The target is a jacalin-type lectin domain-containing protein from Sistotremastrum, possibly a single domain of it.

Target sequence: MSELSGIFEYQPLPPNHSIYARFNIGSLSFEYTGSISSHSGNNIPLSSQYATVYFNNFGELIGQSTFQGTIGTIDRLTVEIKLSSGVLIRALLSSTYFPAAEIGGVGSWRLIQSSGTSIHSQAPED

Starting nanobody, numbered sequentially like the target: QVQLVESGGGLVQVGGSLRLSCVVSGSTSGAGVMGWYRQAPGKRREMVADITYDGITLYAGSVKGRFTISRDNAKKTSYLQMNNVKPEDTGVYYCRLLTTGSYWGQGTQVTVSS

The predicted pose of the binder on its target:
């Protein structure tokens, strides 16, 4: 099981009605954007700068997957989102979040590679 | 299109060493995550090692300390140095390039014999 650090955002209100997470390793970013289709509980938006994704290999961080999760679990201080692939996203909250929100939906990963620059003193990158 | 071609597979004695290479060609910059996976008969394909464009590596626990993945971005090539090989390392080794999806090579056989 491998881990990457990143951010998480919960935007349950129109027009967004979504979750968002981004995880970085070097110049790569793995971005998950999920559309919420089932929702109960708290609809106050939040963000966390302390998210972690747990995965087995980078191929699990591509394509579409469904998600189910809870905002405000484990002493009201945690976000837990489980993807149908078995990937887990967990985020720490700076204050308690109550009542909890239960959410589900469909989302997708996007891989973003930072562009290299033209190199006058190094081998070129494509 | 994008092609991945593995080489360097073959027969190796227990405790020996072998070096695999994977060259990426076609209309791609080669940016992304390169990796090596293996499949023994009757088993599912498993991750062996991944390496990012910046050279950050991940290894399966079963090969950590024995195998080393590296890449040469100018040549669009990844390498898997296999040291102190064991019978359980036997299998078909596939390279992968991960960008917006996965591109796979055809595989190269590694057989560890006593």
């Amino acid at each position: 099981m491998s881990e990457l650090s990143g951010i998480f955002e919960y935007q349950p209100l129109p027009p967004n009605h979504s979750i968002y997470a981004r995880f970085n390793i070097g110049s790569l970013s793995f971005e998950y954007t999920g559309s919420i289709s089932s929702h109960s509980g708290n609809n106050i938006p939040l963000s966390s700068q302390y998210a972690t994704v747990y995965f087995n290999n980078f191929g699990e961080l591509i394509g579409q997957s469904t998600f189910q999760g809870t905002i405000g679990t484990i002493d009201r201080l945690t976000v837990e989102i489980k993807l149908s692939s078995g990937v887990l996203i967990r985020a720490l909250l700076s204050s308690t979040y109550f009542p909890a929100a239960e959410i589900g939906g469909v989302g997708s990963w996007r891989l973003i590679q930072s562009s290299g620059t033209s190199i006058h003193s190094q081998a070129p990158e494509d | 299109q994008v092609q991945l071609v593995e080489s360097g597979g073959g027969l190796v004695q227990v405790g020996g060493s072998l070096r695999l290479s994977c060259v990426v060609s076609g209309s791609t910059s080669g940016a992304g995550v390169m990796g090596w996976y293996r499949q023994a008969p009757g088993k599912r394909r498993e991750m062996v090692a991944d390496i990012t464009y910046d050279g950050i590596t991940l290894y399966a626990g079963s090969v950590k300390g024995r195998f080393t993945i590296s890449r040469d971005n100018a040549k669009k090539t990844s390498y898997l140095q296999m040291n102190n090989v064991k019978p359980e390392d036997t299998g078909v080794y596939y390279c992968r390039l991960l960008t917006t999806g996965s591109y796979w090579g055809q595989g190269t056989q590694v057989t560890v014999s006593s």

All structures and binding effects described here come from computation rather than measurement.

The first step, I56L in the binder's CDR2, lowers computed binding, so the starting design remains the incumbent. I56 rests against target I25, whereas the leucine variant cannot be placed reliably on the target. Both residues are hydrophobic, which suggests that isoleucine's branching close to the backbone matters here.

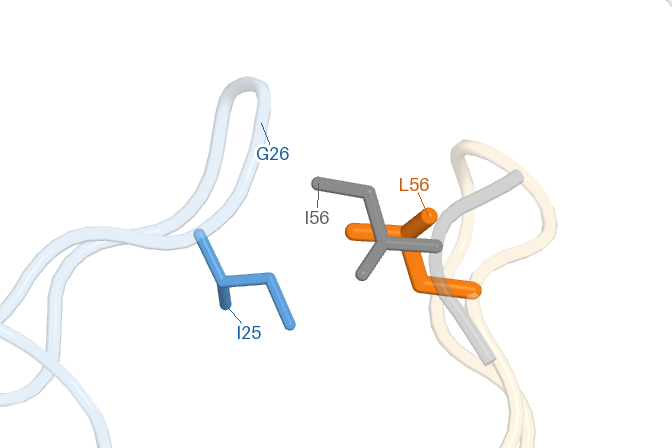
Binder I56L near target I25 and G26, with the old side chain gray, the new one orange and target residues blue. Each close-up shows one of several predicted models, with close polar atoms joined by dashes; only those that persist from model to model count as bonds in the text.

Combining S29Y in CDR1 with D54T in CDR2 is predicted to be very damaging, and the pair is dropped. Binder S29 has no stable contact, but D54 hydrogen-bonds to target S27, including its backbone. Threonine is uncharged and may not reach as well, although the variant has no dependable bound structure and the tyrosine could also be responsible.

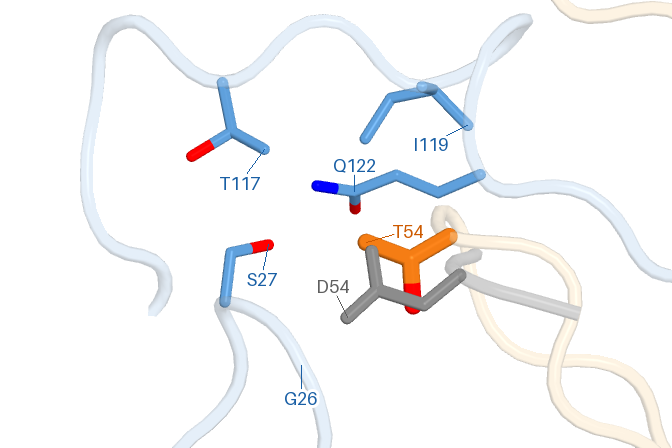
Binder D54T with target G26, S27, T117, I119 and Q122.

With L98I in CDR3, predicted affinity increases, and this design becomes the incumbent. Both side chains lie against target F58 and I62, so the contacts alone do not explain the gain. The binder shifts on the target, perhaps because isoleucine suits a slightly different seating on this hydrophobic surface.

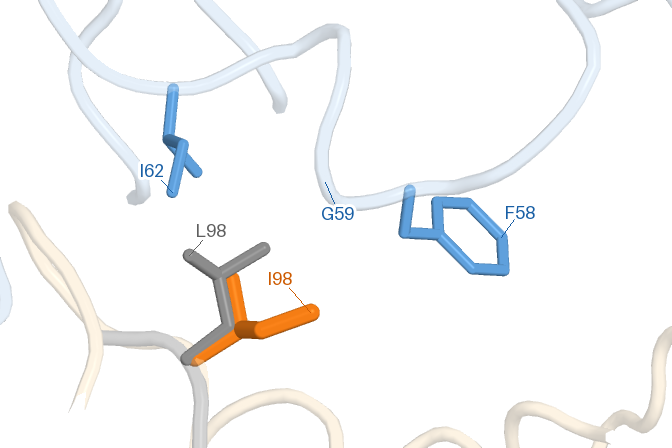
Binder L98I beside target F58, G59 and I62.

The neighbouring CDR3 substitution L97E is predicted to be harmless but no improvement, and L97 stays. Neither side chain touches the target consistently at this stage, which may be why a charge is tolerated.

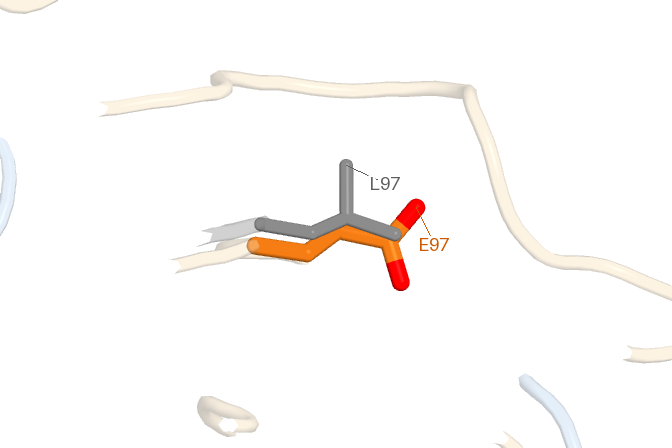
Binder L97E, with no target residue close enough to be drawn.

Computed binding goes down sharply when D54S is paired with Y103S in CDR3, and neither is kept. Serine is shorter than the aspartate that bonds to target S27, while binder Y103 has no lasting contact to lose. The variant's placement is uncertain. Suspicion again falls on position 54, without isolating it.

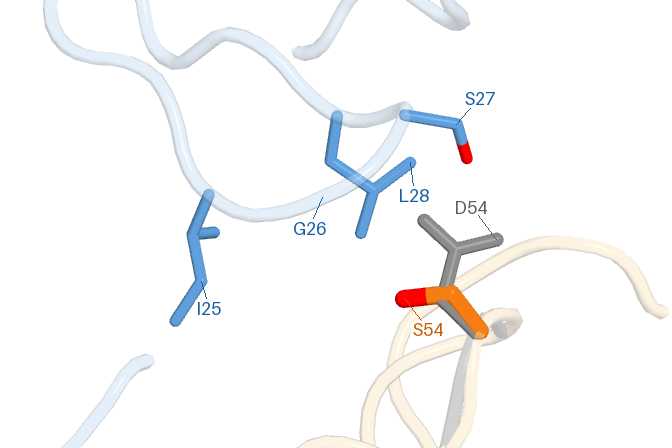
Binder D54S near target I25, G26, S27 and L28.

T100N and G101N, both in CDR3, make the modelled interaction stronger and pass into the incumbent. Binder T100 lies against target I119 and H120, whereas N100 meets target L111 and hydrogen-bonds to its backbone. Asparagine's amide is well suited to pairing with exposed backbone at a strand. Position 101 only grazes target I62 before and after, so the new bond is the likelier explanation, though the two changes are not separated.

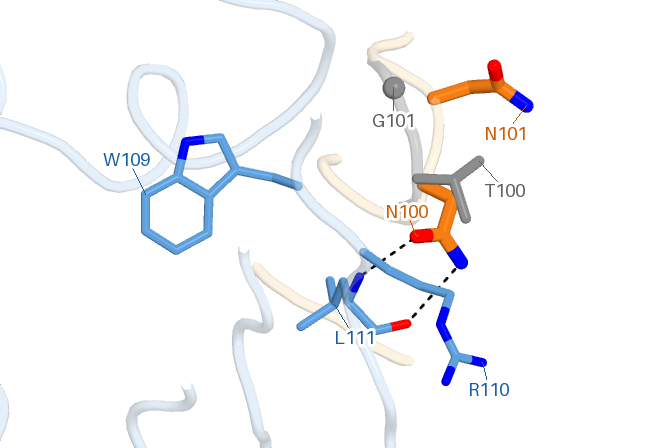
Binder T100N and G101N with target W109, R110 and L111.

The CDR2 substitution T52N is predicted to be highly harmful and is discarded. Binder T52 sits against target L28 and F58, and with asparagine no credible complex emerges. Threonine offers these nonpolar residues a methyl group, and a polar amide is probably a poor replacement.

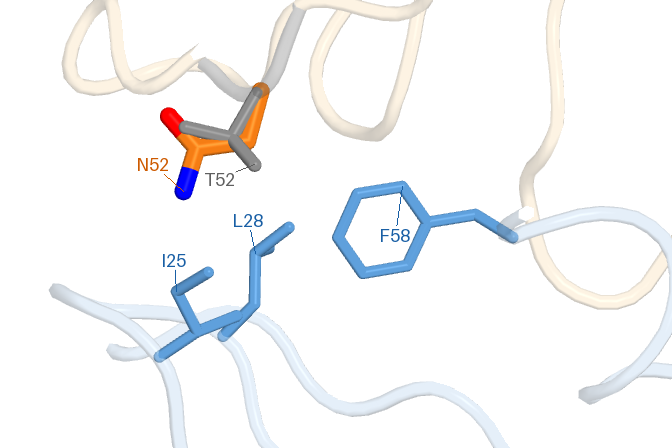
Binder T52N near target I25, L28 and F58.

Predicted affinity is essentially unchanged by N101L, so the incumbent keeps asparagine. Leucine brushes target S121 as well as I62, and binder I98 picks up target G59. These additions seem too marginal to matter.

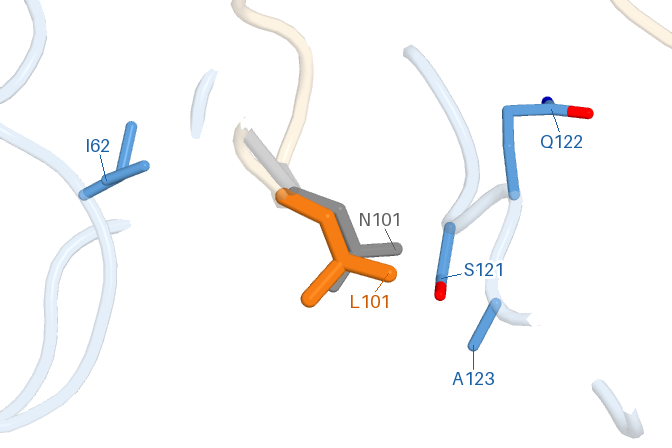
Binder N101L with target I62, S121, Q122 and A123.

V33I in CDR1 together with Y103L in CDR3 is predicted to be advantageous, and both are carried forward. Where V33 reaches only target F58, I33 also meets L28 and F30, plausibly filling more of this hydrophobic cluster with its extra carbon. Binder L103 contacts target S121, which the tyrosine did not.

Nearby, binder L97 also settles against target S121, binder T28 hydrogen-bonds to that serine's backbone, and framework V2 meets target Q122. Binder I98 loses its contact with target F58. The gain could come from either substitution or from both.

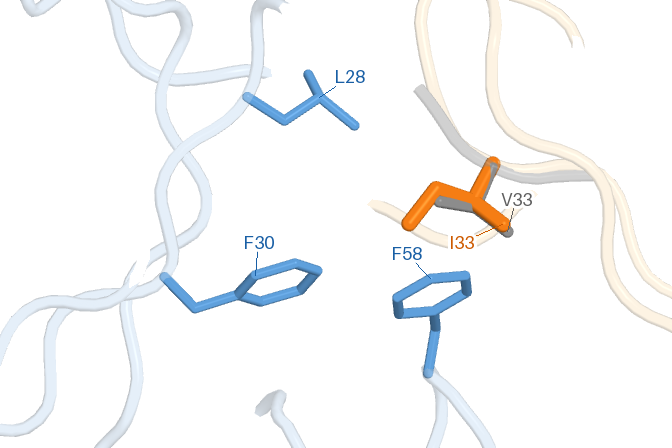
Binder V33I against target L28, F30 and F58.

The modelled interaction gets much weaker with I33F and the CDR3 substitution T99P, leaving the incumbent in place. The bulkier F33 keeps target F30 and F58 but trades L28 for L111. Binder T99 lies along target I119, H120 and S121 and hydrogen-bonds to S121. Proline, with neither a hydroxyl nor a backbone NH, retains only an unbonded contact with that serine. The binder moves, and its V2, T28 and L97 lose their hold on the same target loop.

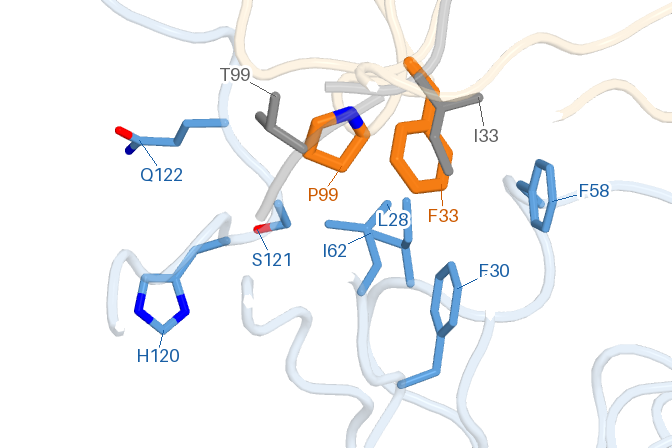
Binder I33F and T99P with target L28, F30, F58, I62, H120, S121 and Q122.

For S27V in CDR1 with S102Y in CDR3, predicted affinity decreases steeply, and both are rejected. Binder S27 makes a backbone-to-backbone hydrogen bond with target A123 that valine does not keep, perhaps because it favors another loop shape. Y102 leans on target I62, which S102 only skims. Binder I98 regains target F58, but binder T28 and T99 lose hydrogen bonds to target S121, and L97 parts from it.

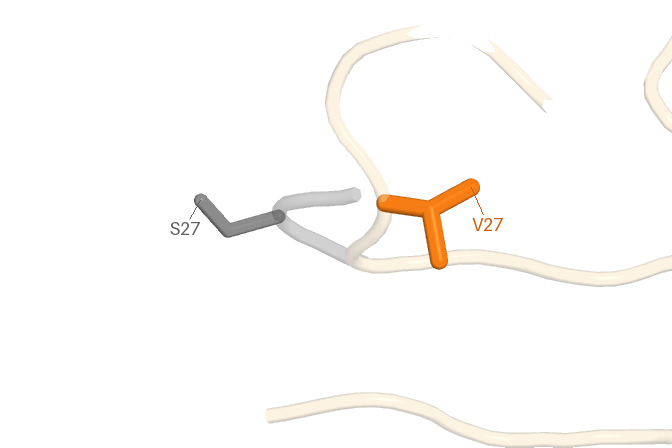
Binder S27V, with no target residue near enough to appear.

I33L with T52E sends computed binding far down, and the incumbent stands. L33 keeps isoleucine's partners, but E52 gives up threonine's contact with target F58 and only brushes G26, S27 and L28. As with asparagine, a more polar group seems ill suited to this spot, though leucine may contribute. The binder shifts: its N100 gains a bond to target S118, while its D54 and T28 lose backbone bonds to target S27 and S121, respectively.

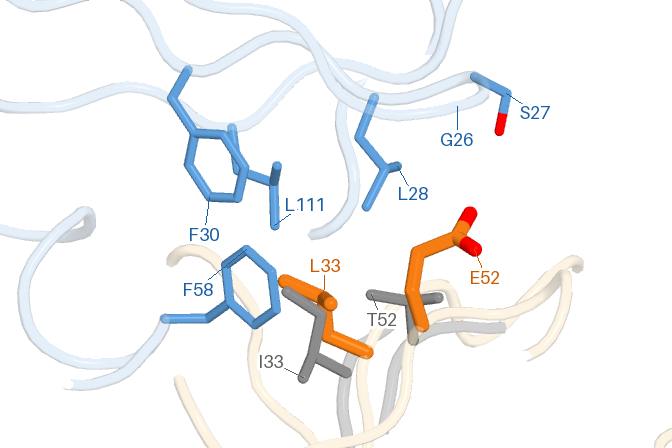
Binder I33L and T52E with target G26, S27, L28, F30, F58 and L111.

On its own, S102D is predicted to be tolerated, with no advantage, and is not adopted. Aspartate contacts target I62 more fully than serine, and binder I98 recovers target F58. Neither contact appears sufficient to improve the design.

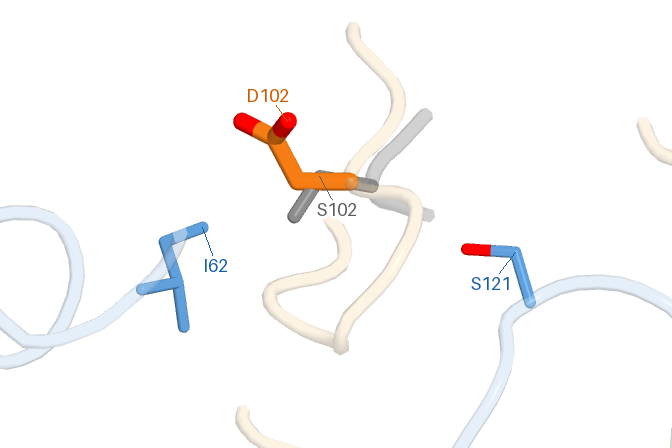
Binder S102D beside target I62 and S121.

L58Y in CDR2 combined with S102L is predicted to be severely damaging, so neither is retained. Binder L58 nestles against target F55 and F58, while the larger tyrosine exchanges F55 for I25. L102 meets target I62, as the tolerated aspartate does, hinting that the tyrosine is the greater problem. The binder is displaced, and new contacts, including a bond from its R96 to target N57, do not compensate. Binder D50 and T28 lose their backbone bonds to target F58 and S121, and framework M47 leaves target N57.

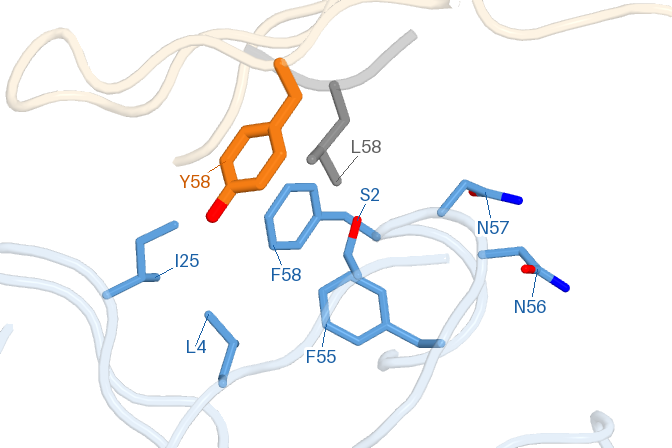
Binder L58Y with target I25, F55, N56, N57 and F58.

When D54T accompanies T99M, the modelled interaction weakens greatly, and the incumbent is unchanged. T54 merely grazes target S27, without aspartate's hydrogen bonds. M99 has no hydroxyl and touches only target I119, abandoning H120 and S121. Binder V2, T28 and L97 also disengage. Polar anchors are lost on both sides of the site, and either loss could be costly.

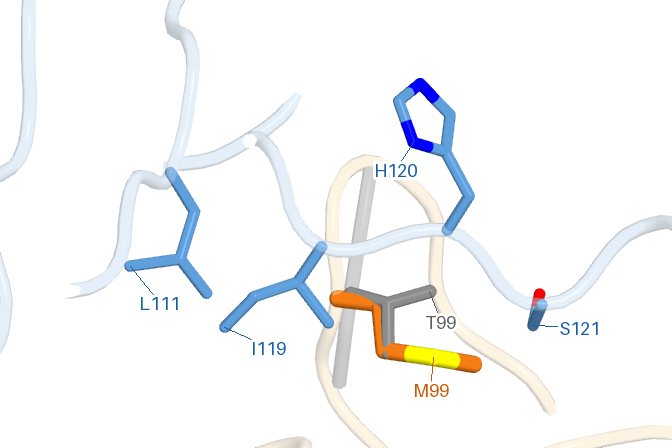
Binder T99M with target L111, I119, H120 and S121.

Predicted affinity falls heavily with D50A in CDR2 and N100R, and the pair is set aside. Binder D50 rests on target F58 and bonds to its backbone, which alanine's side chain cannot do. In the incumbent, N100 contacts target R110 and bonds to the backbones of L111 and I119. A long arginine might crowd this space or be repelled by R110, but the variant's position is too uncertain to tell.

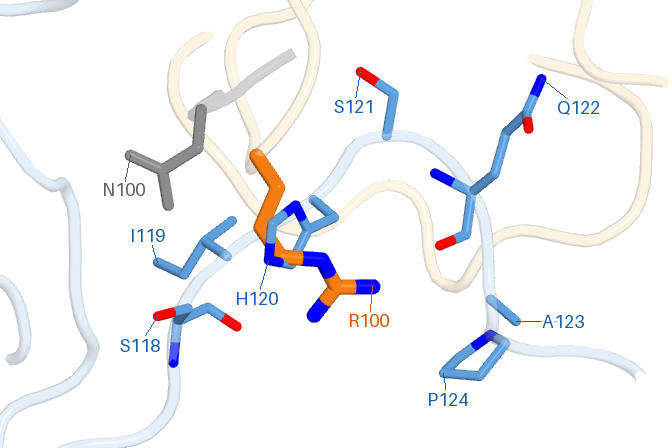
Binder N100R near target residues S118 to P124.

G32S in CDR1 with L103W is predicted to be harmful, and neither is kept. Binder G32 lightly touches target I119, while serine has no stable contact. W103 still meets target S121, but binder V2, T28 and L97 lose that loop, possibly displaced by the large ring. Added contacts from binder Y37 to target N57 and from I98 to target F58 do not make up the difference.

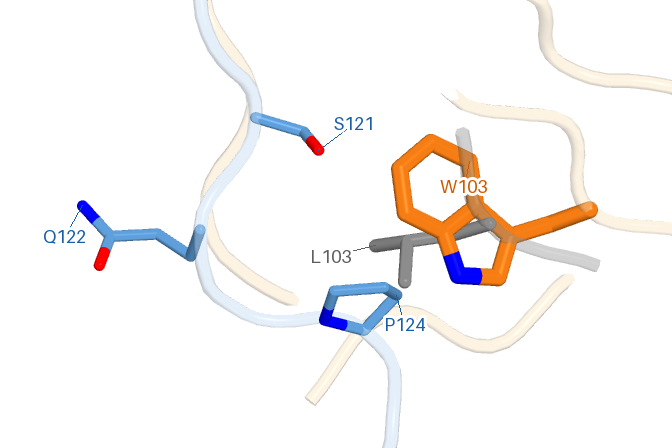
Binder L103W with target S121, Q122 and P124.

The best design overall carries V33I, L98I, T100N, G101N and Y103L. Its predicted binding is far stronger than the starting design's, and its interface is modelled with confidence.

Final sequence: QVQLVESGGGLVQVGGSLRLSCVVSGSTSGAGIMGWYRQAPGKRREMVADITYDGITLYAGSVKGRFTISRDNAKKTSYLQMNNVKPEDTGVYYCRLITNNSLWGQGTQVTVSS

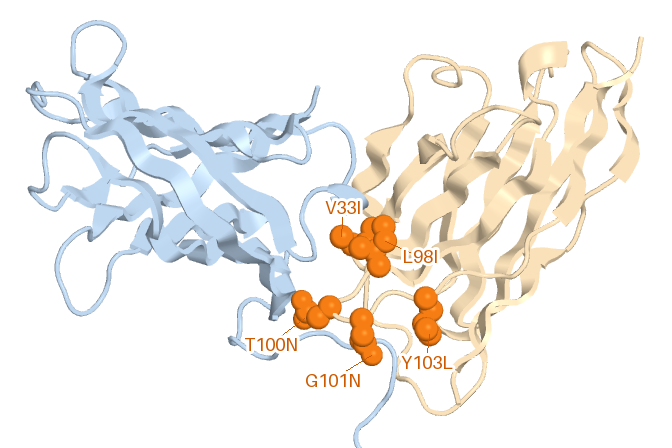
The final complex, with the target pale blue, the binder pale orange and side chains that differ from the start as orange spheres.

Against the target's hydrophobic surface of I25, L28, F30, F55, F58 and I62, the predictions favor medium-sized aliphatic side chains: isoleucine at binder positions 33, 56 and 98, leucine at 58, and the compact threonine at 52. Around that surface they favor keeping the hydrogen bonds from binder Y37 to target N57, D50 to the target F58 backbone, and D54 to target S27.

Along target L111 and I119 to A123, they favor short polar residues that pair with the backbone: binder S27, T28, T99, N100 and N101, with L97 and L103 against target S121. Binder positions 101 and 102 each tolerate a substitution, though 101 is varied only before its bonds to target S121 appear. The predictions argue against an amide or acid at 52 and, less firmly because these changes come in pairs, against aromatic bulk at 33, 58 or 103 and against replacing D50, D54, T99 or N100. New contacts elsewhere are not expected to repay the loss of hydrogen bonds to target S121.